# Mutations in a minibinder against a beta-helix repeat protein

The target is a right-handed parallel beta-helix repeat-containing protein.

Target sequence: MAVTFDGNRSRITAGGVHNNNIGVMTLDSSTISNNESAMAGGINNRGRLVVINSTISNNRSNYSAGIEIRGVLTLTNSTVSGNAAREGGGLVVKLMVHNDGVSMSNTILAGNTAEEGPDCLGIVSSLGRNLIGIDSDCGFIPSEGDTMGTEAQPIDPRLGSLAANGGPTATNALLPGSPAIDASADGSCPPVDQRGVSRPRGSSCDIGAFER

Starting binder sequence: MEFIARALLRKGGDYRVLKSTSEDGQEGEYDYDKEKMDALISYYPPETTARVVRFQLKSAVEEYYGNDDVEVELLSLDKDGDDYDFEFRVTVN

The predicted pose of the binder on its target:
Amino acid sequence: MAVTFDGNRSRITAGGVHNNNIGVMTLDSSTISNNESAMAGGINNRGRLVVINSTISNNRSNYSAGIEIRGVLTLTNSTVSGNAAREGGGLVVKLMVHNDGVSMSNTILAGNTAEEGPDCLGIVSSLGRNLIGIDSDCGFIPSEGDTMGTEAQPIDPRLGSLAANGGPTATNALLPGSPAIDASADGSCPPVDQRGVSRPRGSSCDIGAFER
Amino acid sequence: MEFIARALLRKGGDYRVLKSTSEDGQEGEYDYDKEKMDALISYYPPETTARVVRFQLKSAVEEYYGNDDVEVELLSLDKDGDDYDFEFRVTVN
Repeated sequence: MAVTFDGNRSRITAGGVHNNNIGVMTLDSSTISNNESAMAGGINNRGRLVVINSTISNNRSNYSAGIEIRGVLTLTNSTVSGNAAREGGGLVVKLMVHNDGVSMSNTILAGNTAEEGPDCLGIVSSLGRNLIGIDSDCGFIPSEGDTMGTEAQPIDPRLGSLAANGGPTATNALLPGSPAIDASADGSCPPVDQRGVSRPRGSSCDIGAFER
Repeated sequence: MEFIARALLRKGGDYRVLKSTSEDGQEGEYDYDKEKMDALISYYPPETTARVVRFQLKSAVEEYYGNDDVEVELLSLDKDGDDYDFEFRVTVN
């Protein structure tokens, strides 16, 4: 079910979405945007969270602006961009325990800002075909088809602003020349994008929540 | 408040185990997925492992004190094979 969590404020933590330590949650075709808190501006996950075909954008906090994980995350065909914090702009993995962690595929994690870990902090395992803007301060372990930028040579995902681009929830469109276009050549992808547009539109699926 | 924390990263069966002790009396034990942590140790220079451990300790201290204004500074890093000894200065504001 498509859901929007937009413009929420919390003084301490979990501006947009909170999933507790025994929680099991799926965010599908959803937008978590413009949320603000001292910690975990967008998503605070202590349980098991699946995110697919979703946009986490323009969230703000002092720490962990986009997604903060203390539990388990599976992140697929999603766009995490435009989030801003002092530490951990995009994806922040805290308090790793055995057999737990973050797995991601076909996802844009780029265009986030922070003084430390603009796109990610902590250990992140790739299942392939991800686009990482800046790998600084992140234990991102690359796999097949990943494209990774650095602080010195960041990757621009070439995303439009968060907007109504069709479908039930706002998205960041892929602009012409985006490195995410047709970039998931050997991966499986959902049959539609966040808007309900069939995938692939070109020769192969696009990376992220939006199929151009 | 300011104190020293020491952390030892070792092999422990099917895990990489981080054991920490600190001057404020805190003790911690954190099991990392062995495959992921070994890959990180192999792929990156030792300083990356230190940053991961630094962030782990920062998060743990934040949780313990209920305070998100915690700084953790690496003071020393000693690597012997895949075993790491760390010393950090922790500041809770």

None of these binders has been made or assayed; all structures and binding outcomes are computed predictions.

## Trial 1: Tyr44 to Arg

Binder loop residue Tyr44 rests against target Gly139 and Phe140, hydrogen-bonding to the latter's backbone. After mutation to Arg, the binder is predicted to gain affinity over the starting design and becomes the running best.

Arg44 keeps that bond and adds a salt bridge and a backbone hydrogen bond to target Asp135. Pairing with this acidic loop probably explains the gain.

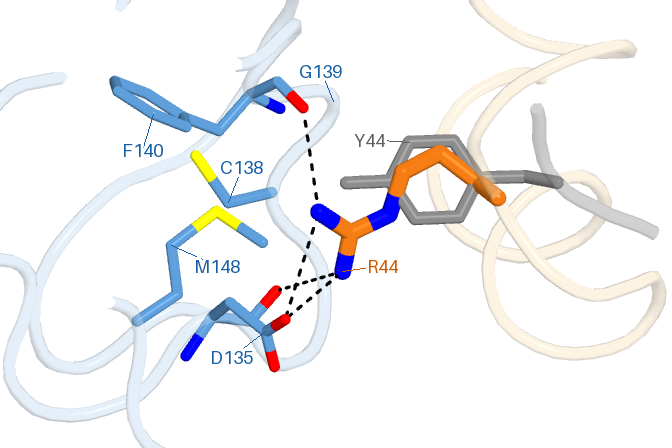
Tyr44 to Arg, with the old side chain gray, the new one orange, and target residues including Asp135 and Phe140 blue. The close-ups each come from a single predicted structure, whose polar contacts are dashed; the text follows the consensus of the predictions, so the two can differ.

## Trial 2: Leu40 to Met and Arg44 to Ile

Leu40, in the binder's first helix, touches target Gly139, while Arg44 holds target Asp135 and Phe140. In silico, these mutations should sharply lower affinity, and both are dropped.

No reliable bound arrangement emerges. The likely cause is that isoleucine cannot reproduce arginine's polar bonds, although neither mutation is tested alone.

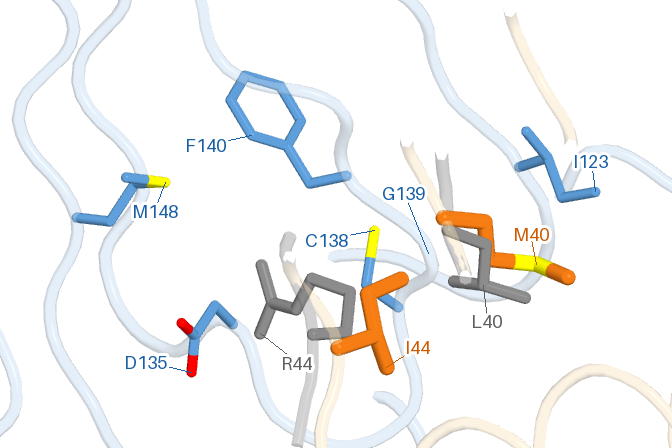
Leu40 to Met and Arg44 to Ile, near target Ile123, Asp135, Gly139 and Phe140.

## Trial 3: Asp31 to Glu and Leu40 to Asp

Asp31, on the binder's third strand, hydrogen-bonds to target His98, and Leu40 meets target Gly139. This pair yields a binder predicted to be looser than the running best, and is discarded.

The binder shifts, and neither new residue holds a stable contact. A carboxylate at position 40 may be poorly suited to the largely nonpolar surface opposite.

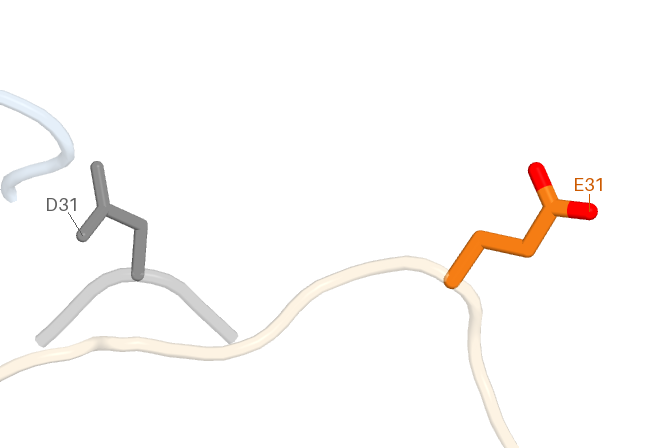
Asp31 to Glu, with the old binder overlaid on the new pose and no target residue near enough to draw.

## Trial 4: Asp31 to Glu and Val52 to Ile

Binder Asp31 contacts target His98, while Val52, in the second helix, nestles against target Ile123, Cys138 and Gly139. This variant is modelled as a weaker binder than the running best and is not kept.

Glu31 only grazes target Met96 and Val97, and Ile52 trades valine's partners for target Gly122. The extra methyl group may fit poorly here.

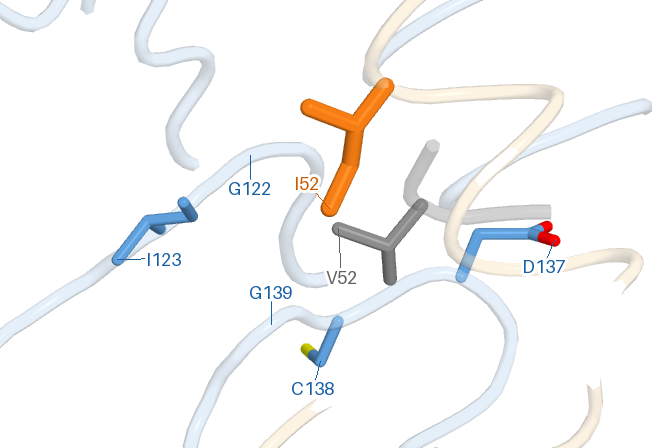
Val52 to Ile, beside target Gly122, Ile123, Cys138 and Gly139.

## Trial 5: Ser59 to Asn

Ser59, in the binder's second helix, touches target Lys94 and hydrogen-bonds to its backbone. Evaluated computationally, the mutation neither helps nor hurts binding appreciably, so serine stays.

Asn59 adds a hydrogen bond to the same lysine, but binder Glu62 loses its salt bridge there and some packing disappears elsewhere. These changes may cancel.

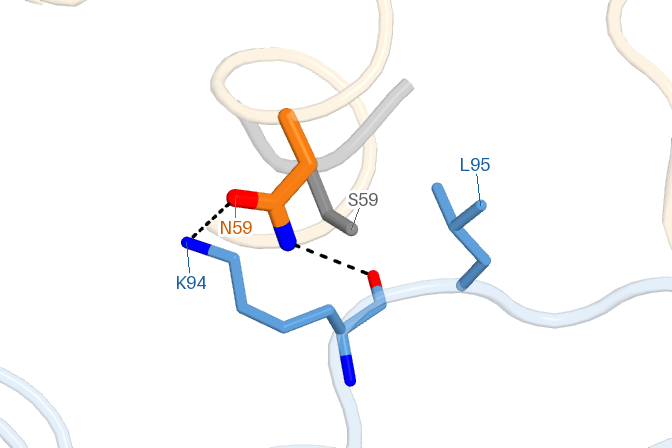
Ser59 to Asn, beside target Lys94 and Leu95.

## Trial 6: Tyr32 to Leu and Val52 to Ile

Tyr32, on the binder's third strand, leans on target Met96, and Val52 meets target Ile123, Cys138 and Gly139. The variant shows reduced predicted binding and is set aside.

Leu32 has no lasting contact, while Ile52 retains valine's partners. A second loss involving Ile52 suggests a preference for valine, though the contacts here do not show why.

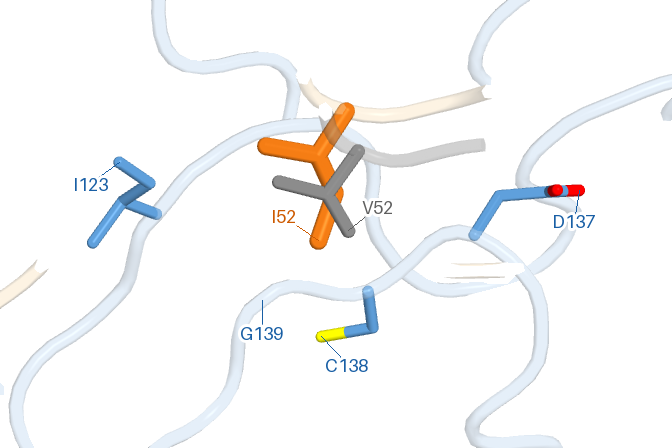
Val52 to Ile, with target Ile123, Asp137, Cys138 and Gly139.

## Trial 7: Asp33 to Tyr and Arg54 to Tyr

Binder loop residue Asp33 brushes target Met96 and His98, and Arg54, in the second helix, forms a salt bridge with target Glu116. After both mutations, affinity is expected to roughly match the running best, which stands.

Tyr33 lies against target Leu95, His98 and Asn99 and bonds to the His98 backbone. Tyr54 disengages, but binder Arg51 takes over the bridge to target Glu116, perhaps cushioning the loss.

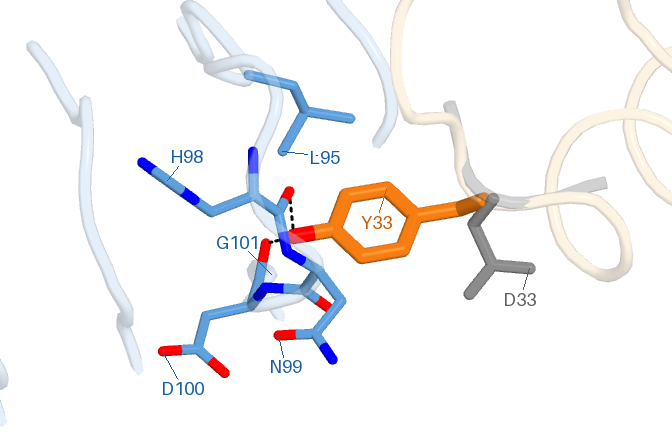
Asp33 to Tyr, near target Leu95, His98 and Asn99.

## Trial 8: Asp31 to Glu and Tyr32 to Leu

Binder Asp31 and Tyr32 contact target His98 and Met96, respectively. In silico, mutating both should leave affinity about the same, and the running best is retained.

Leu32 still meets target Met96, while Glu31 merely skims target Val97. Tolerance of this pair points toward Asp40 and Ile52 as the liabilities in trials 3, 4 and 6.

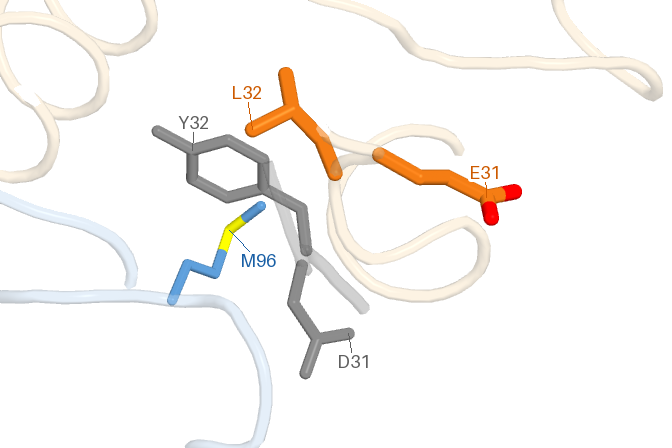
Asp31 to Glu and Tyr32 to Leu beside target Met96, with the old binder overlaid on the new pose.

## Trial 9: Tyr32 to Leu and Glu62 to Arg

Binder Tyr32 touches target Met96, and Glu62, in the second helix, pairs with target Lys94. The resulting binder is predicted to be tighter than the running best, and both mutations carry forward.

Arg62 forms a salt bridge with target Glu87, and binder Lys58 gains one with target Glu116. Since Leu32 makes no persistent contact, charge matching with these acidic loops is the likelier explanation.

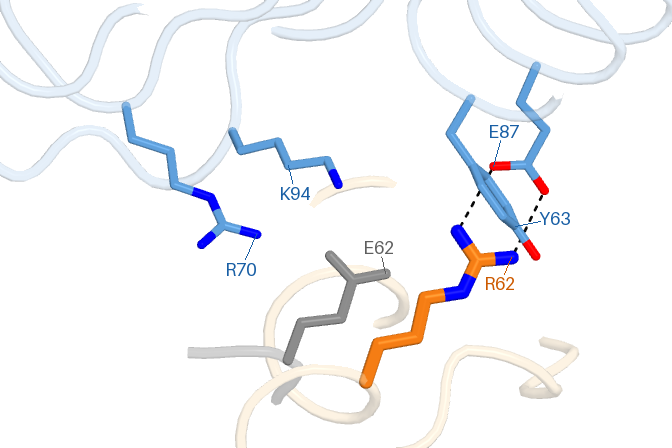
Glu62 to Arg, among target Tyr63, Arg70, Glu87 and Lys94.

## Trial 10: Met37 to Arg and Asp68 to Glu

Met37, in the binder's first helix, scarcely reaches target Ile123, and loop residue Asp68 rests on target Tyr63. This variant is computed to bind more weakly than the running best and is rejected.

Glu68 adds contact with target Met39 and a salt bridge to target Lys94, but Arg37 finds no stable partner. Binder Leu40 loses target Gly139, and Arg44's backbone bond moves from target Phe140 to Asp135, changes that may outweigh the additions.

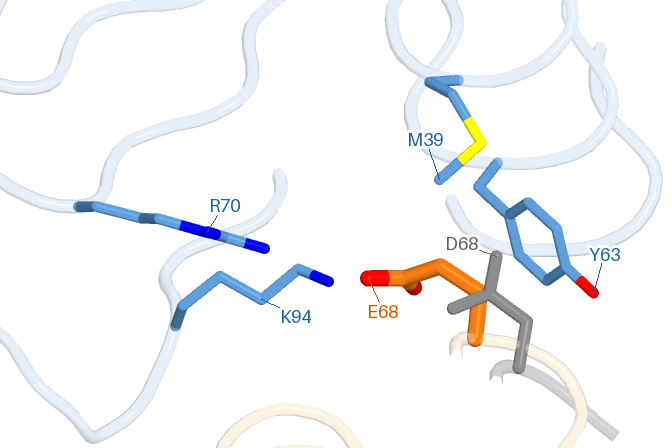
Asp68 to Glu, with target Met39, Tyr63, Arg70 and Lys94.

## Trial 11: Tyr43 to Lys and Ser59 to Asn

Tyr43, in the binder's first helix, covers target Ile141 and Pro142, while Ser59 now only grazes target Lys94. On evaluation, the pair is predicted to help binding and enters the running best.

Lys43 keeps both partners, and Asn59 settles against target Lys94. Binder Leu40 gains target Ile141, and Arg44 gains target Pro142 and Met148. Closer seating on this loop may be responsible; Asn59 alone was neutral, but in an earlier background.

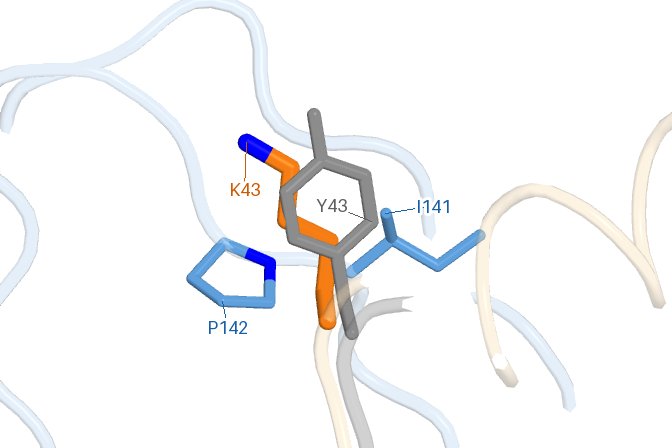
Tyr43 to Lys, beside target Ile141 and Pro142.

## Trial 12: Leu40 to Met and Arg51 to Ser

Binder Leu40 contacts target Gly139 and Ile141, and Arg51, in the second helix, forms a salt bridge with target Asp137. The variant shows improved predicted binding and becomes the running best.

Met40 retains target Ile141, and Ser51 touches target Asp137 without the bridge. Binder Met37 now presses on target Ile123, while binder Glu71 pairs with target Arg86 despite approaching the like-charged target Glu116. These indirect gains may account for the result, but neither mutation can be credited separately.

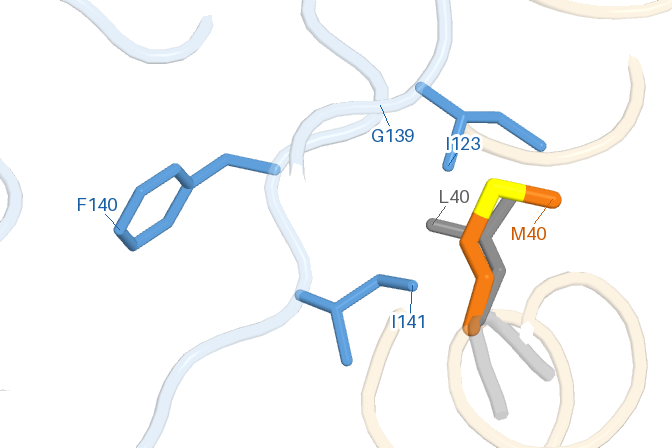
Leu40 to Met, near target Ile123, Gly139, Phe140 and Ile141.

## Trial 13: Lys36 to Glu and Asp69 to Gly

Lys36, in the binder's first helix, touches target Ile123 and bonds to the backbone of target Asp100; binder loop residue Asp69 brushes target Tyr63. After these mutations, predicted affinity is about level with the running best, and neither is adopted.

Glu36 contacts target Ile123 and Ile141 and hydrogen-bonds to target Ser125, while Gly69 has no regular partner. The new contacts may offset bonds lost to target Tyr63, Arg86 and Asp100.

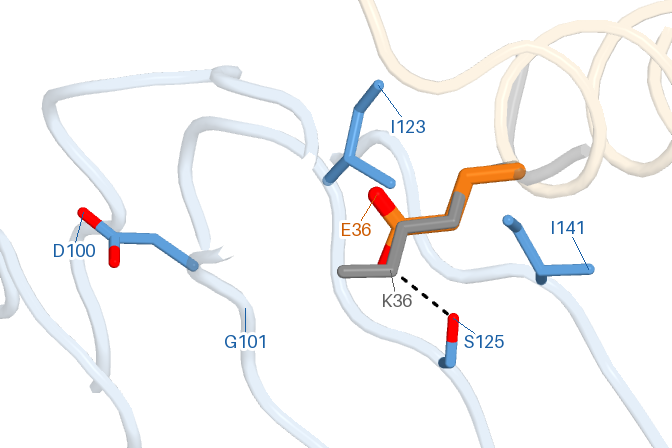
Lys36 to Glu, with target Asp100, Ile123, Ser125 and Ile141.

## Trial 14: Met37 to Phe and Arg54 to Glu

Binder Met37 sits against target Ile123, and Arg54 bridges target Glu116 and Asp137. In silico, the mutations should greatly lower affinity, so both are discarded.

The binder shifts, with Phe37 still on target Ile123 but Glu54 disengaged. Repulsion from the two target acids is a plausible cause. Unlike in trial 7, position 54 becomes negative and no Arg51 remains to compensate.

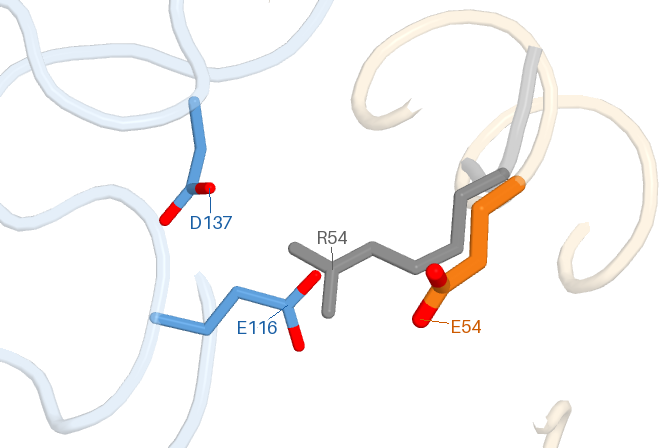
Arg54 to Glu, with target Glu116 and Asp137.

## Trial 15: Leu32 to Val and Lys43 to Trp

Binder Leu32 lightly contacts target Met96, while Lys43 touches target Pro142 and hydrogen-bonds to its backbone. This pair gives a binder expected to be looser than the running best, and is not kept.

Val32 remains marginal. Trp43 keeps the packing but loses the hydrogen bond, and binder Arg44 loses target Pro142. A bulky ring may suit this loop less well than flexible lysine.

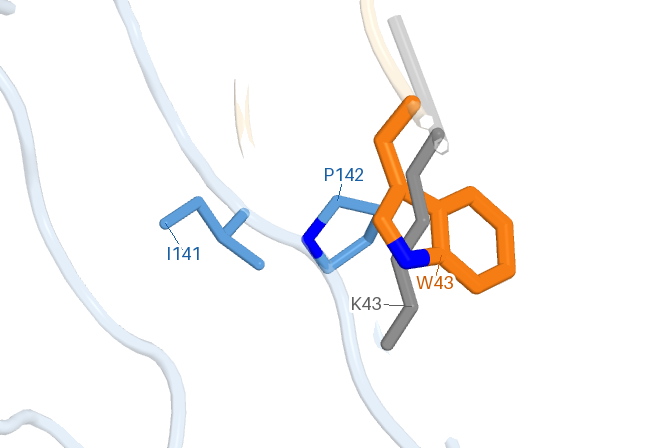
Lys43 to Trp, beside target Ile141 and Pro142.

## The final design and what the predictions favor

The overall best comes from trial 12 and is predicted to bind far better than the start. It carries Tyr32 to Leu, Leu40 to Met, Tyr43 to Lys, Tyr44 to Arg, Arg51 to Ser, Ser59 to Asn and Glu62 to Arg.

Final sequence: MEFIARALLRKGGDYRVLKSTSEDGQEGEYDLDKEKMDAMISKRPPETTASVVRFQLKNAVREYYGNDDVEVELLSLDKDGDDYDFEFRVTVN

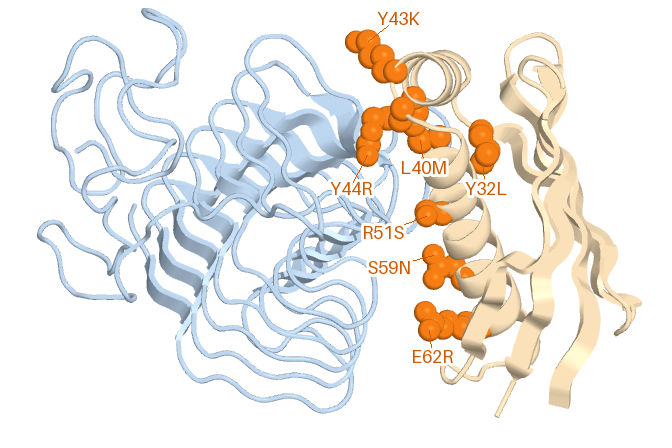
The final complex, with the target pale blue, the binder pale orange and the mutated side chains as orange spheres.

The predictions favor long, positive side chains facing the target's acidic loops: binder Arg44 at target Asp135, and binder Arg54, Lys58 and Arg62 across target Asp137, Glu116 and Glu87. Only the benefit of Arg44 is isolated by a single mutation. At binder position 43, lysine appears preferable to an aromatic ring, while position 51 can be small and neutral.

The modelled interface also rests on nonpolar packing. Binder Met37 and Val52 meet target Ile123, binder Ala39 and Met40 meet target Ile141, and binder Phe55, never varied, lies on target Val92, Lys94 and Leu121.

Judging from paired mutations, the predictions disfavor acids at binder positions 40 and 54, isoleucine at 44 and 52, tryptophan at 43, and Arg37 combined with Glu68.